# Fitting an antibody to an acidic site on a ubiquitin-like domain

How can a binder grip a surface crowded with carboxylates? These groups are well hydrated, so burying one is costly unless a new partner replaces the water. The target here, a ubiquitin-like domain-containing protein from Microbotryomycetes, presents acidic loops beside strands that mix charged and nonpolar side chains.

Target sequence: MSEERQEVPEVKPQAEHVSLKIAGQGFPDLMIKVKKTTKLQKMMAAYCERAGKSLSEVRFMFDGVKLRGDQNVASLDIDDDEEEVMIEVASEAVGGSSL

Starting antibody Fv: VH: QVQLVQSGAEVKKPGASVKVSCKASGYTFTLHRINWMRQAPGQGLEWMGWIFPEDGETTYADKFQGRVTFTLDTSISTAYMELSRLRSDDTAVYYCARSLKGFTNGVLKYWGQGTLVTVSS VL: DVVMTQSPLSLPVTLGQPASISCRSSQSLVYSSPITFLHWYLQKPGQSPQLLIYLVSNRRSGVPDRFSGSGSGTDFTLKISRVEAEDVGVYYCMQSLQGPYTFGQGTKLEIK

Here is the predicted structure of the unmutated complex.
């Protein structure tokens, strides 16, 4: 046995689903599991329904970029061994000047 | 499959500059930040800053502001760190690292092998 | 700058025994509850650092479950339930809440 215990597990199964953890100041944390082919609009709608928010009053951010509903999860370029992705939710009234 | 391969060791004199390269593969180069750290012999890790290839934005630790420059060549998926006006206490192993994304964009998941830069008169 | 303080700096451990490493930050690392920007790295002898745990308690894929992280606010702990020979190296905590990102001094784990 060489040092193989330290190698990145490139042979681990690639998850077809990813857990999206949505969080933000003043917003409830929610976990939403989706397929990587899922359009983000589905996640956004699911979050708003569970959080009691209207879709028009919130926006979703990733790496400081506002997410679009027509993107799919795969477009976020998440590592194959990552099962959880963290997305920020913010008030649309707080608009482009905040984290 | 993600791999960061750095340029080889360098020996420099005080007052010179060094440019360390970090060639990335196995992911979409423009979508992940590259961080630079250094480690003096027998010492701990010190963060120098990051560059985001998507828009070229950089952040430098105040200690290095004015002496360090991060640049890119996106056509070959390569990041560069140039440190000028070298001093003997700049002798260190220099690392590049690719971060995760989103809230975790400060999490350094993949590291290069390191580049020893020796500054001696 | 956020100062990260680790203890102990040297940690000799008998094989198969537990180990515990403390990390304290000079200010809170909480971004929004429960998101806390505290991470752990291991640098094995002669190697680059490798990510073990991020956001306090999330293990990187492939890291054995004998490693666990906990803590909140300013006080954090890395635990190894049963130390193995491959665990030898220097452990660093790191904060990424604000620039400059800062590391603890390192804890050298050795088999005694």
């Amino acid at each position: 046995m060489s040092e193989e215990r330290q190698e990145v597990p490139e042979v681990k199964p690639q998850a077809e689903h990813v857990s999206l953890k949505i969080a933000g100041q003043g917003f409830p944390d929610l976990m939403i599991k989706v397929k990587k082919t899922t359009k983000l609009q589905k996640m956004m709608a699911a979050y708003c329904e569970r959080a009691g928010k209207s879709l028009s009053e919130v926006r979703f951010m990733f790496d400081g970029v506002k997410l679009r509903g027509d993107q799919n999860v795969a477009s976020l370029d998440i590592d194959d061994d990552e099962e959880e992705v963290m997305i920020e939710v913010a008030s649309e009234a707080v608009g482009g000047s905040s984290l | 499959q993600v791999q960061l391969v750095q340029s080889g060791a360098e020996v420099k004199k005080p007052g010179a500059s060094v440019k360390v390269s970090c060639k990335a593969s196995g992911y979409t180069f423009t979508l992940h930040r590259i961080n630079w750290m250094r480690q003096a012999p027998g010492q701990g890790l010190e963060w120098m800053g990051w560059i985001f290839p998507e828009d070229g934005e950089t952040t430098y630790a105040d200690k290095f502001q004015g002496r360090v420059t991060f640049t890119l060549d996106t056509s070959i998926s390569t990041a560069y760190m140039e440190l000028s006006r070298l001093r003997s206490d700049d002798t260190a192993v220099y690392y590049c690292a690719r971060s995760l994304k989103g809230f975790t964009n400060g999490v350094l998941k993949y590291w290069g092998q390191g580049t020893l830069v020796t500054v001696s008169s | 700058d956020v100062v990260m303080t680790q203890s102990p700096l040297s940690l000799p451990v008998t094989l198969g025994q537990p180990a515990s490493i403390s990390c304290r930050s000079s200010q809170s690392l909480v971004y929004s509850s429960p998101i806390t920007f505290l991470h752990w790295y291991l640098q094995k002898p002669g190697q680059s650092p490798q990510l073990l745990i991020y956001l306090v308690s999330n293990r990187r894929s492939g890291v054995p479950d004998r490693f666990s992280g906990s803590g909140s606010g300013t006080d954090f702990t890395l635990k190894i339930s049963r130390v193995e020979a491959e665990d030898v190296g220097v452990y660093y905590c790191m904060q990424s809440l604000q620039g400059p990102y800062t590391f603890g001094q390192g804890t050298k784990l050795e088999i005694k």

All structures and binding outcomes here come from computation, not measurement. Binder residues carry H: for the heavy chain or L: for the light chain, and target residues have no prefix. Numbering runs sequentially along each chain. Each variant makes one edit to the parent, the best design so far, and replaces it only if predicted to bind better.

## The acidic rim and the Met86 strand

Problem: What does L:S61A, in CDR-L2, do?

Solution: Predicted affinity is about the same, and the parent stays. Serine and alanine both rest against Asp81, suggesting that the hydroxyl adds little.

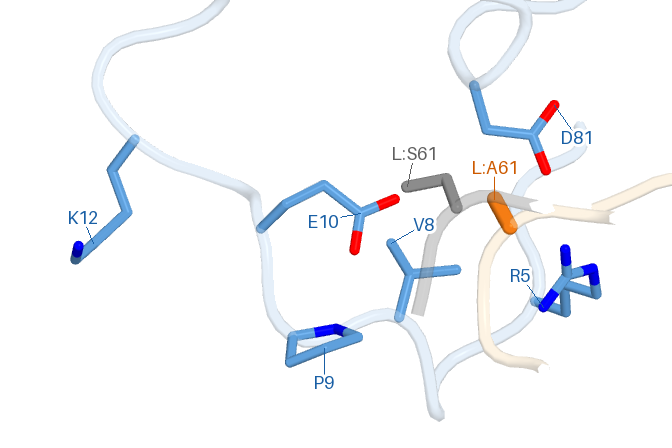
L:S61A near Asp81, with the old side chain gray, the new one orange and target residues blue. In every panel, a dashed line is a polar contact in that particular model; a bond that most other predictions lack is treated as absent in the text.

Problem: How does H:F103M, in CDR-H3, fare?

Solution: Computed binding goes up, and this variant becomes the parent. Phenylalanine lies against Ala23, Met86, Ile87 and Glu88. Methionine touches Met86 and Glu88 and adds a backbone-to-backbone hydrogen bond with Met86, perhaps because its flexibility lets the loop settle against the strand. Elsewhere, H:Phe52 meets Asp63 and H:Lys101 meets Leu76.

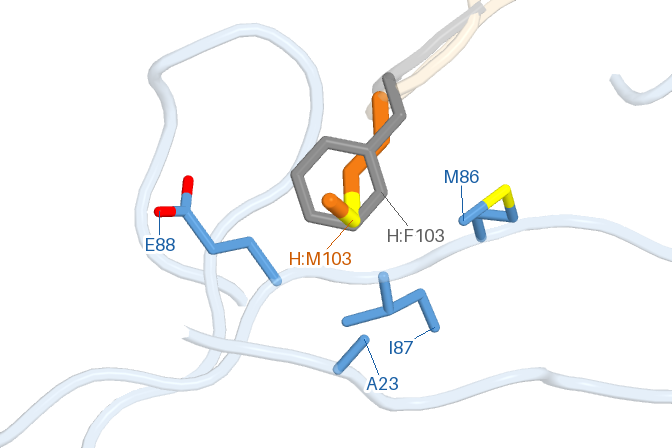
H:F103M beside Ala23, Met86, Ile87 and Glu88.

## The light-chain loops

Problem: What follows from L:Y31H, in CDR-L1?

Solution: The result is a large predicted loss. Tyrosine hydrogen-bonds to Glu88 and, through its backbone, to Gln25. Histidine, probably too short to bridge them, holds no lasting contact. The bond between H:Met103 and the Met86 backbone also disappears.

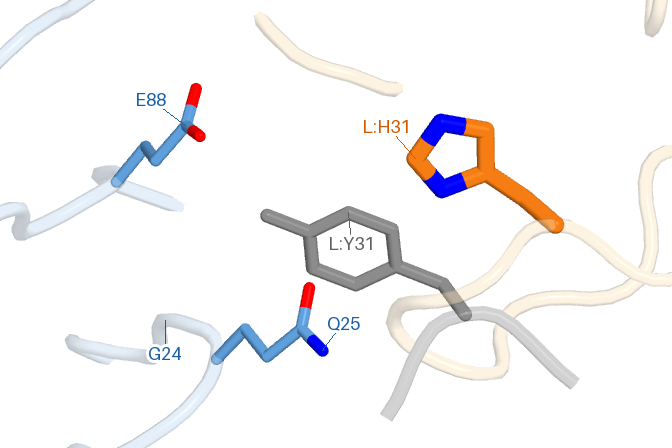
L:Y31H with Gly24, Gln25 and Glu88.

Problem: Further along that loop, what does L:P34I do?

Solution: Predicted affinity is higher, and the edit is carried forward. Proline only grazes Asp29, whereas isoleucine sits against Lys21 and Asp29 and makes a backbone hydrogen bond to the latter. L:Ser32 and L:Ser33 also gain bonds to Asp29. Replacing proline frees a backbone NH and may let the loop fit more closely.

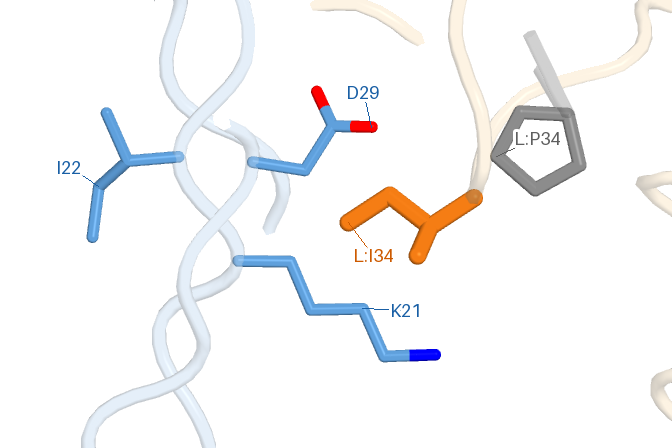
L:P34I with Lys21, Ile22 and Asp29.

Problem: How does the nearby L:S32Y compare with the parent?

Solution: Computed binding goes down sharply. Serine's hydrogen bond to Asp29 gives way to a tyrosine contact with Gln25. The binder shifts, and H:Met103 loses its backbone bond to Met86, so the ring seems too bulky for the original arrangement.

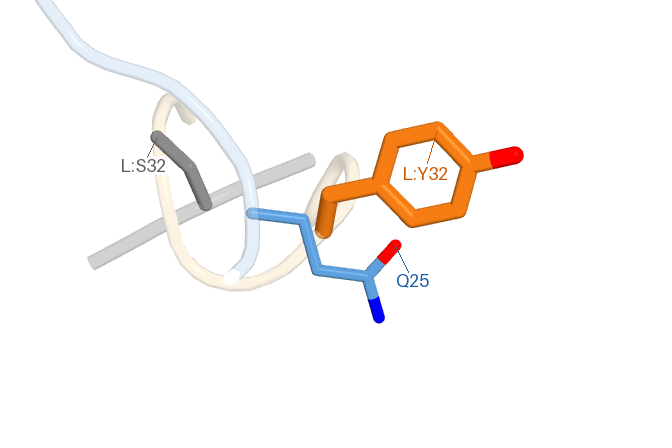
L:S32Y near Gln25, with the parent overlaid on the variant's pose.

Problem: What is the effect of L:N58K, in CDR-L2?

Solution: It brings a predicted gain and joins the parent. Asparagine scarcely reaches Glu84, while the longer, positive lysine forms a salt bridge with it. That attraction apparently outweighs the like charge of nearby Lys21 and the loss of the L:Ser32 bond to Asp29.

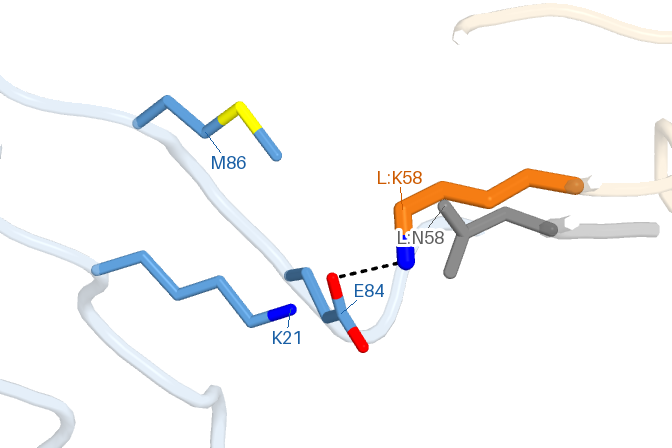
L:N58K among Lys21, Glu84 and Met86.

## CDR-H3 and its light-chain neighbours

Problem: What happens with H:G102Y, in CDR-H3?

Solution: Predicted affinity is far lower. Glycine's backbone hydrogen-bonds to Asp63, but the tyrosine variant cannot be placed reliably on the target. The loop may need glycine's small size or its unusual backbone freedom.

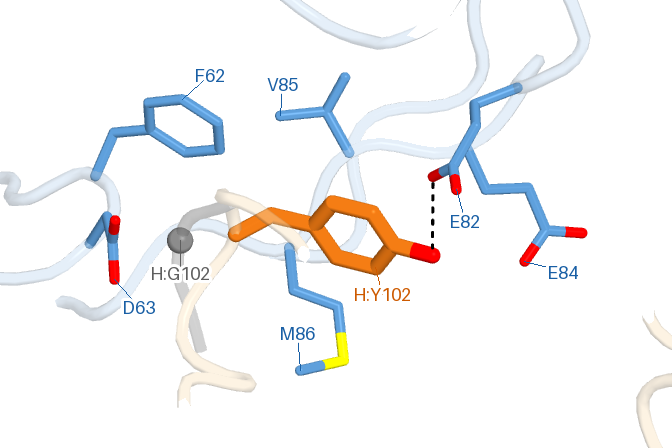
H:G102Y with Phe62, Asp63, Glu84 and Met86.

Problem: How does H:R98Y, at the base of that loop, turn out?

Solution: Computed binding goes down steeply. Arginine forms a salt bridge with Asp79, and with tyrosine no dependable binding arrangement emerges. A neutral ring presumably cannot replace the charge pairing.

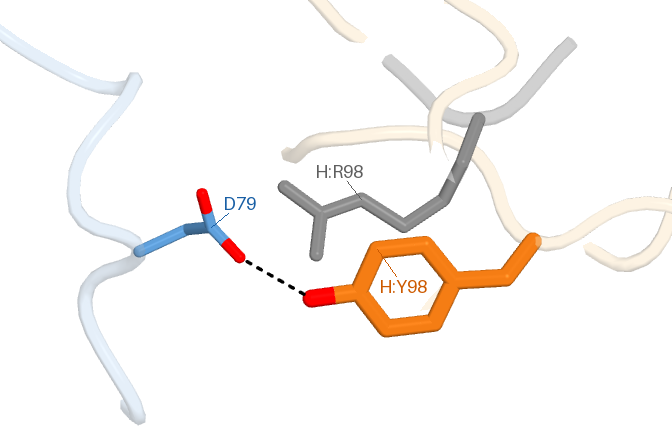
H:R98Y beside Asp79.

Problem: What does L:F37V, in CDR-L1, change?

Solution: It gives a predicted loss. Neither residue touches the target consistently, so direct contacts do not explain this. L:Tyr31 loses its contacts with Gly24 and Gln25, hinting that the phenylalanine supports the loop.

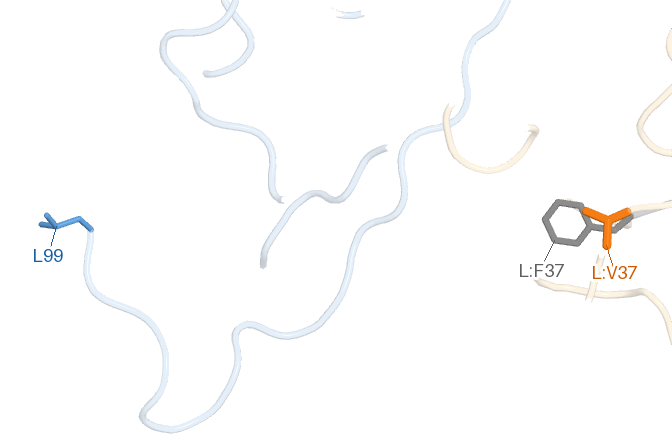
L:F37V with the target's Leu99.

Problem: What comes of the framework edit L:Y54N?

Solution: Computed binding is essentially unchanged, so the parent keeps tyrosine. The hydrogen bond to Glu82 goes, and asparagine finds no stable partner on the target. However, L:Arg60 gains a salt bridge with Glu82, which may compensate.

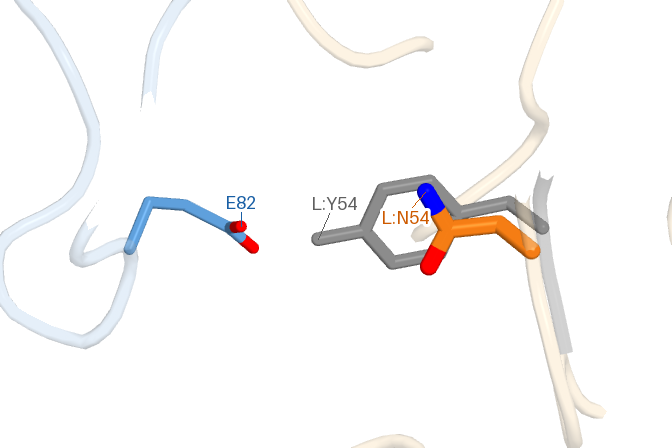
L:Y54N near Glu82.

Problem: Back in CDR-H3, how does H:K109G fare?

Solution: The predicted loss is large. Lysine forms salt bridges with Asp79, Asp81 and Glu82, while the glycine variant's position on the target is uncertain. This acidic cluster likely needs a positive partner.

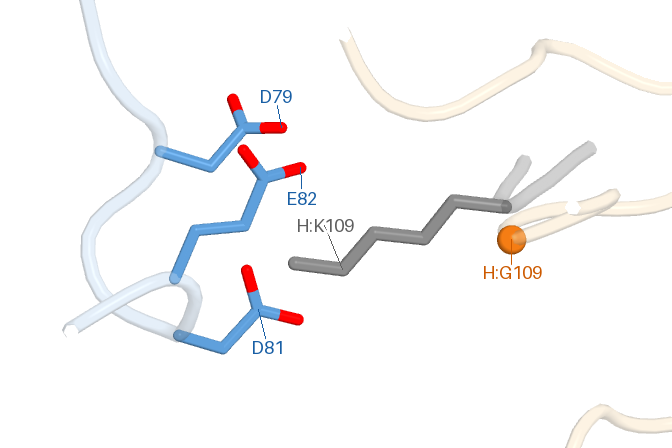
H:K109G with Asp79, Asp81 and Glu82.

Problem: What does H:K101Q do in the same loop?

Solution: Predicted affinity is lower. Lysine lies along Phe62, Leu76 and Asp77 and forms a salt bridge with Asp63. Glutamine keeps the Phe62 contact and hydrogen-bonds to the Leu76 backbone, which apparently does not repay the lost charge.

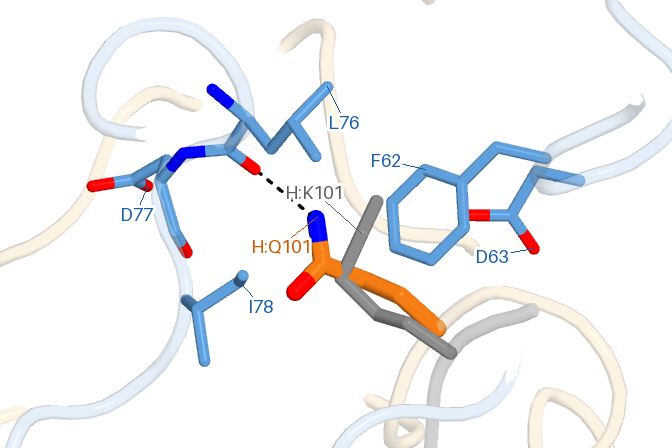
H:K101Q among Phe62, Asp63, Leu76 and Asp77.

Problem: Where CDR-H3 meets the strand, what follows from H:M103V?

Solution: Computed binding goes far down. Valine retains methionine's backbone bond to Met86 and its contacts with Met86, Ile87 and Glu88, although L:Tyr31 loses touch with Gln25. The contacts do not account for so large a drop. Valine's short, branched shape may fit less well.

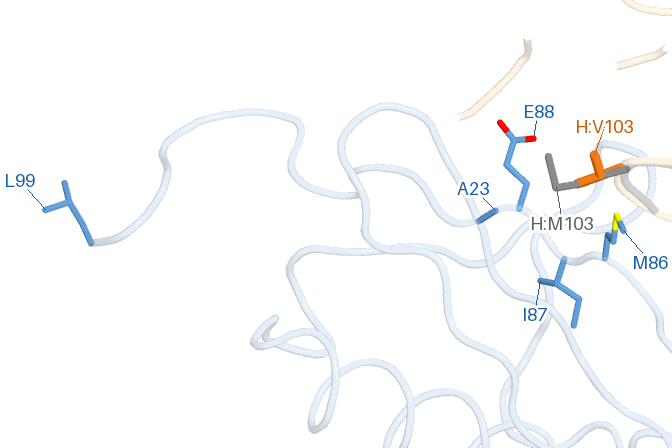
H:M103V beside Ala23, Met86, Ile87 and Glu88.

Problem: How does H:K101L compare with the parent?

Solution: Predicted affinity is much lower. Lysine's salt bridge with Asp63 is impossible for leucine, and no trustworthy complex is predicted. Since glutamine costs less, this position seems to favor polarity, ideally with a positive charge.

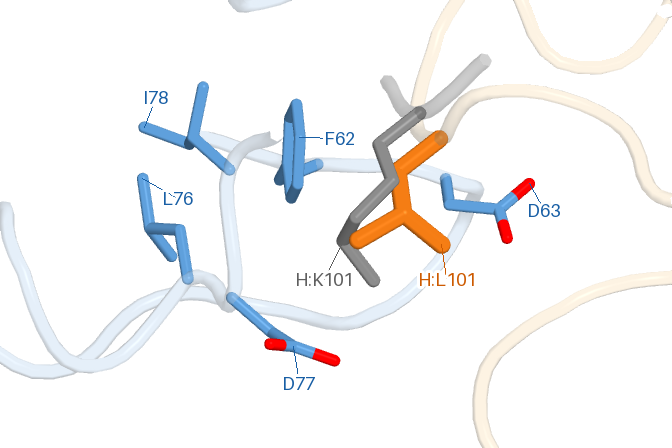
H:K101L with Phe62, Asp63, Leu76 and Asp77.

## The flanking loops

Problem: What is the effect of H:F52H, in CDR-H2?

Solution: Computed binding goes down. Phenylalanine leans on Asp63, whereas histidine makes no persistent contact. The H:Lys101 salt bridge to Asp63 and the H:His32 bond to Asp77 also vanish, so the phenyl ring may help hold these polar contacts in place.

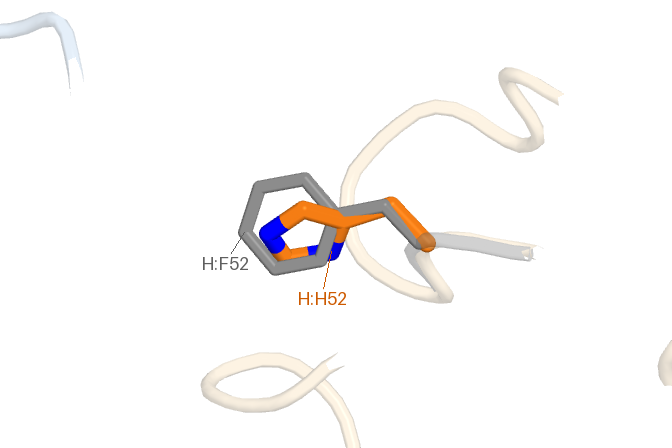
H:F52H, with the parent overlaid on the variant's pose.

Problem: What happens with L:K58Y, in CDR-L2?

Solution: The outcome is a predicted loss. Tyrosine hydrogen-bonds to Lys21 and Glu84 and touches Met86, but gives up lysine's salt bridge with Glu84. As with asparagine, a neutral side chain appears to be worth less here than a positive one.

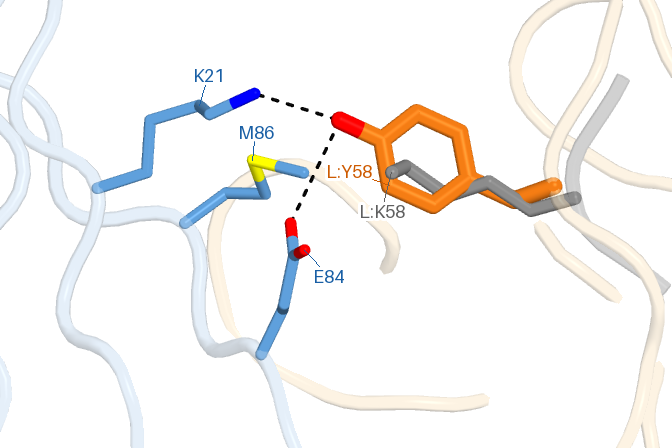
L:K58Y among Lys21, Glu84 and Met86.

Problem: How does L:Y31L, in CDR-L1, turn out?

Solution: Predicted affinity is lower. Tyrosine covers Gly24 and Gln25 and hydrogen-bonds to Glu88, while leucine maintains none of this. Together with the histidine variant, this suggests that the long ring and its hydroxyl suit the position.

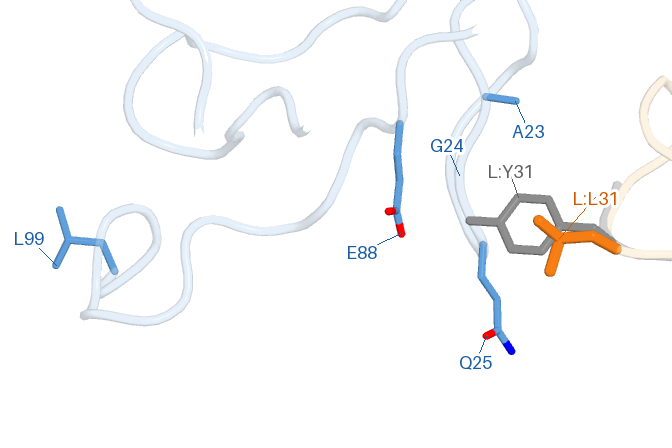
L:Y31L with Ala23, Gly24, Gln25 and Glu88.

## The whole interface

The best design carries H:F103M, L:P34I and L:N58K. Its predicted affinity is far higher than that of the start, and its interface is modelled with confidence.

Final sequence: VH: QVQLVQSGAEVKKPGASVKVSCKASGYTFTLHRINWMRQAPGQGLEWMGWIFPEDGETTYADKFQGRVTFTLDTSISTAYMELSRLRSDDTAVYYCARSLKGMTNGVLKYWGQGTLVTVSS VL: DVVMTQSPLSLPVTLGQPASISCRSSQSLVYSSIITFLHWYLQKPGQSPQLLIYLVSKRRSGVPDRFSGSGSGTDFTLKISRVEAEDVGVYYCMQSLQGPYTFGQGTKLEIK

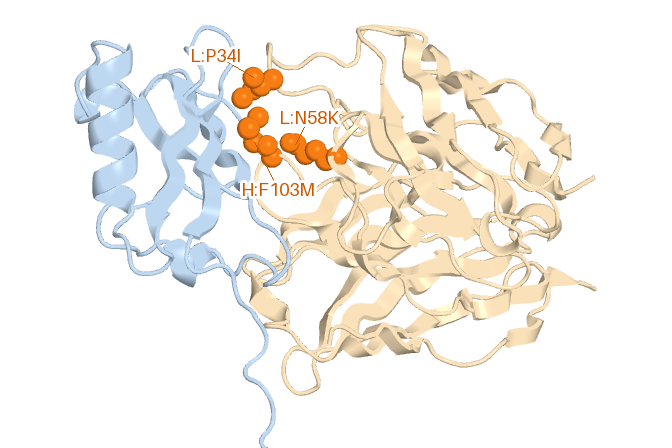
The final complex, with the target pale blue, the binder pale orange and side chains that differ from the start as orange spheres.

The predictions favor positive side chains facing the target's carboxylates: H:Arg98 at Asp79, H:Lys101 at Asp63, H:Lys109 at Asp79, Asp81 and Glu82, and L:Lys58 at Glu84. Every neutral alternative examined at these positions has lower computed binding, even when it offers hydrogen bonds.

They also favor loops whose backbones can approach the target, with H:Gly102 bonding to Asp63 and the flexible, unbranched H:Met103 pairing with Met86. In CDR-L1, they prefer L:Tyr31 reaching Glu88 and the nonpolar L:Ile34, rather than proline, against Lys21 and Asp29. H:Phe52 and L:Phe37 seem to provide aromatic support, while L:Ser61 and L:Tyr54 tolerate the edits tried.

On these predictions, a design should avoid removing the paired charges, putting bulky rings in place of H:Gly102 or L:Ser32, shortening H:Met103 to valine, or exchanging L:Tyr31 and the supporting phenylalanines for smaller side chains.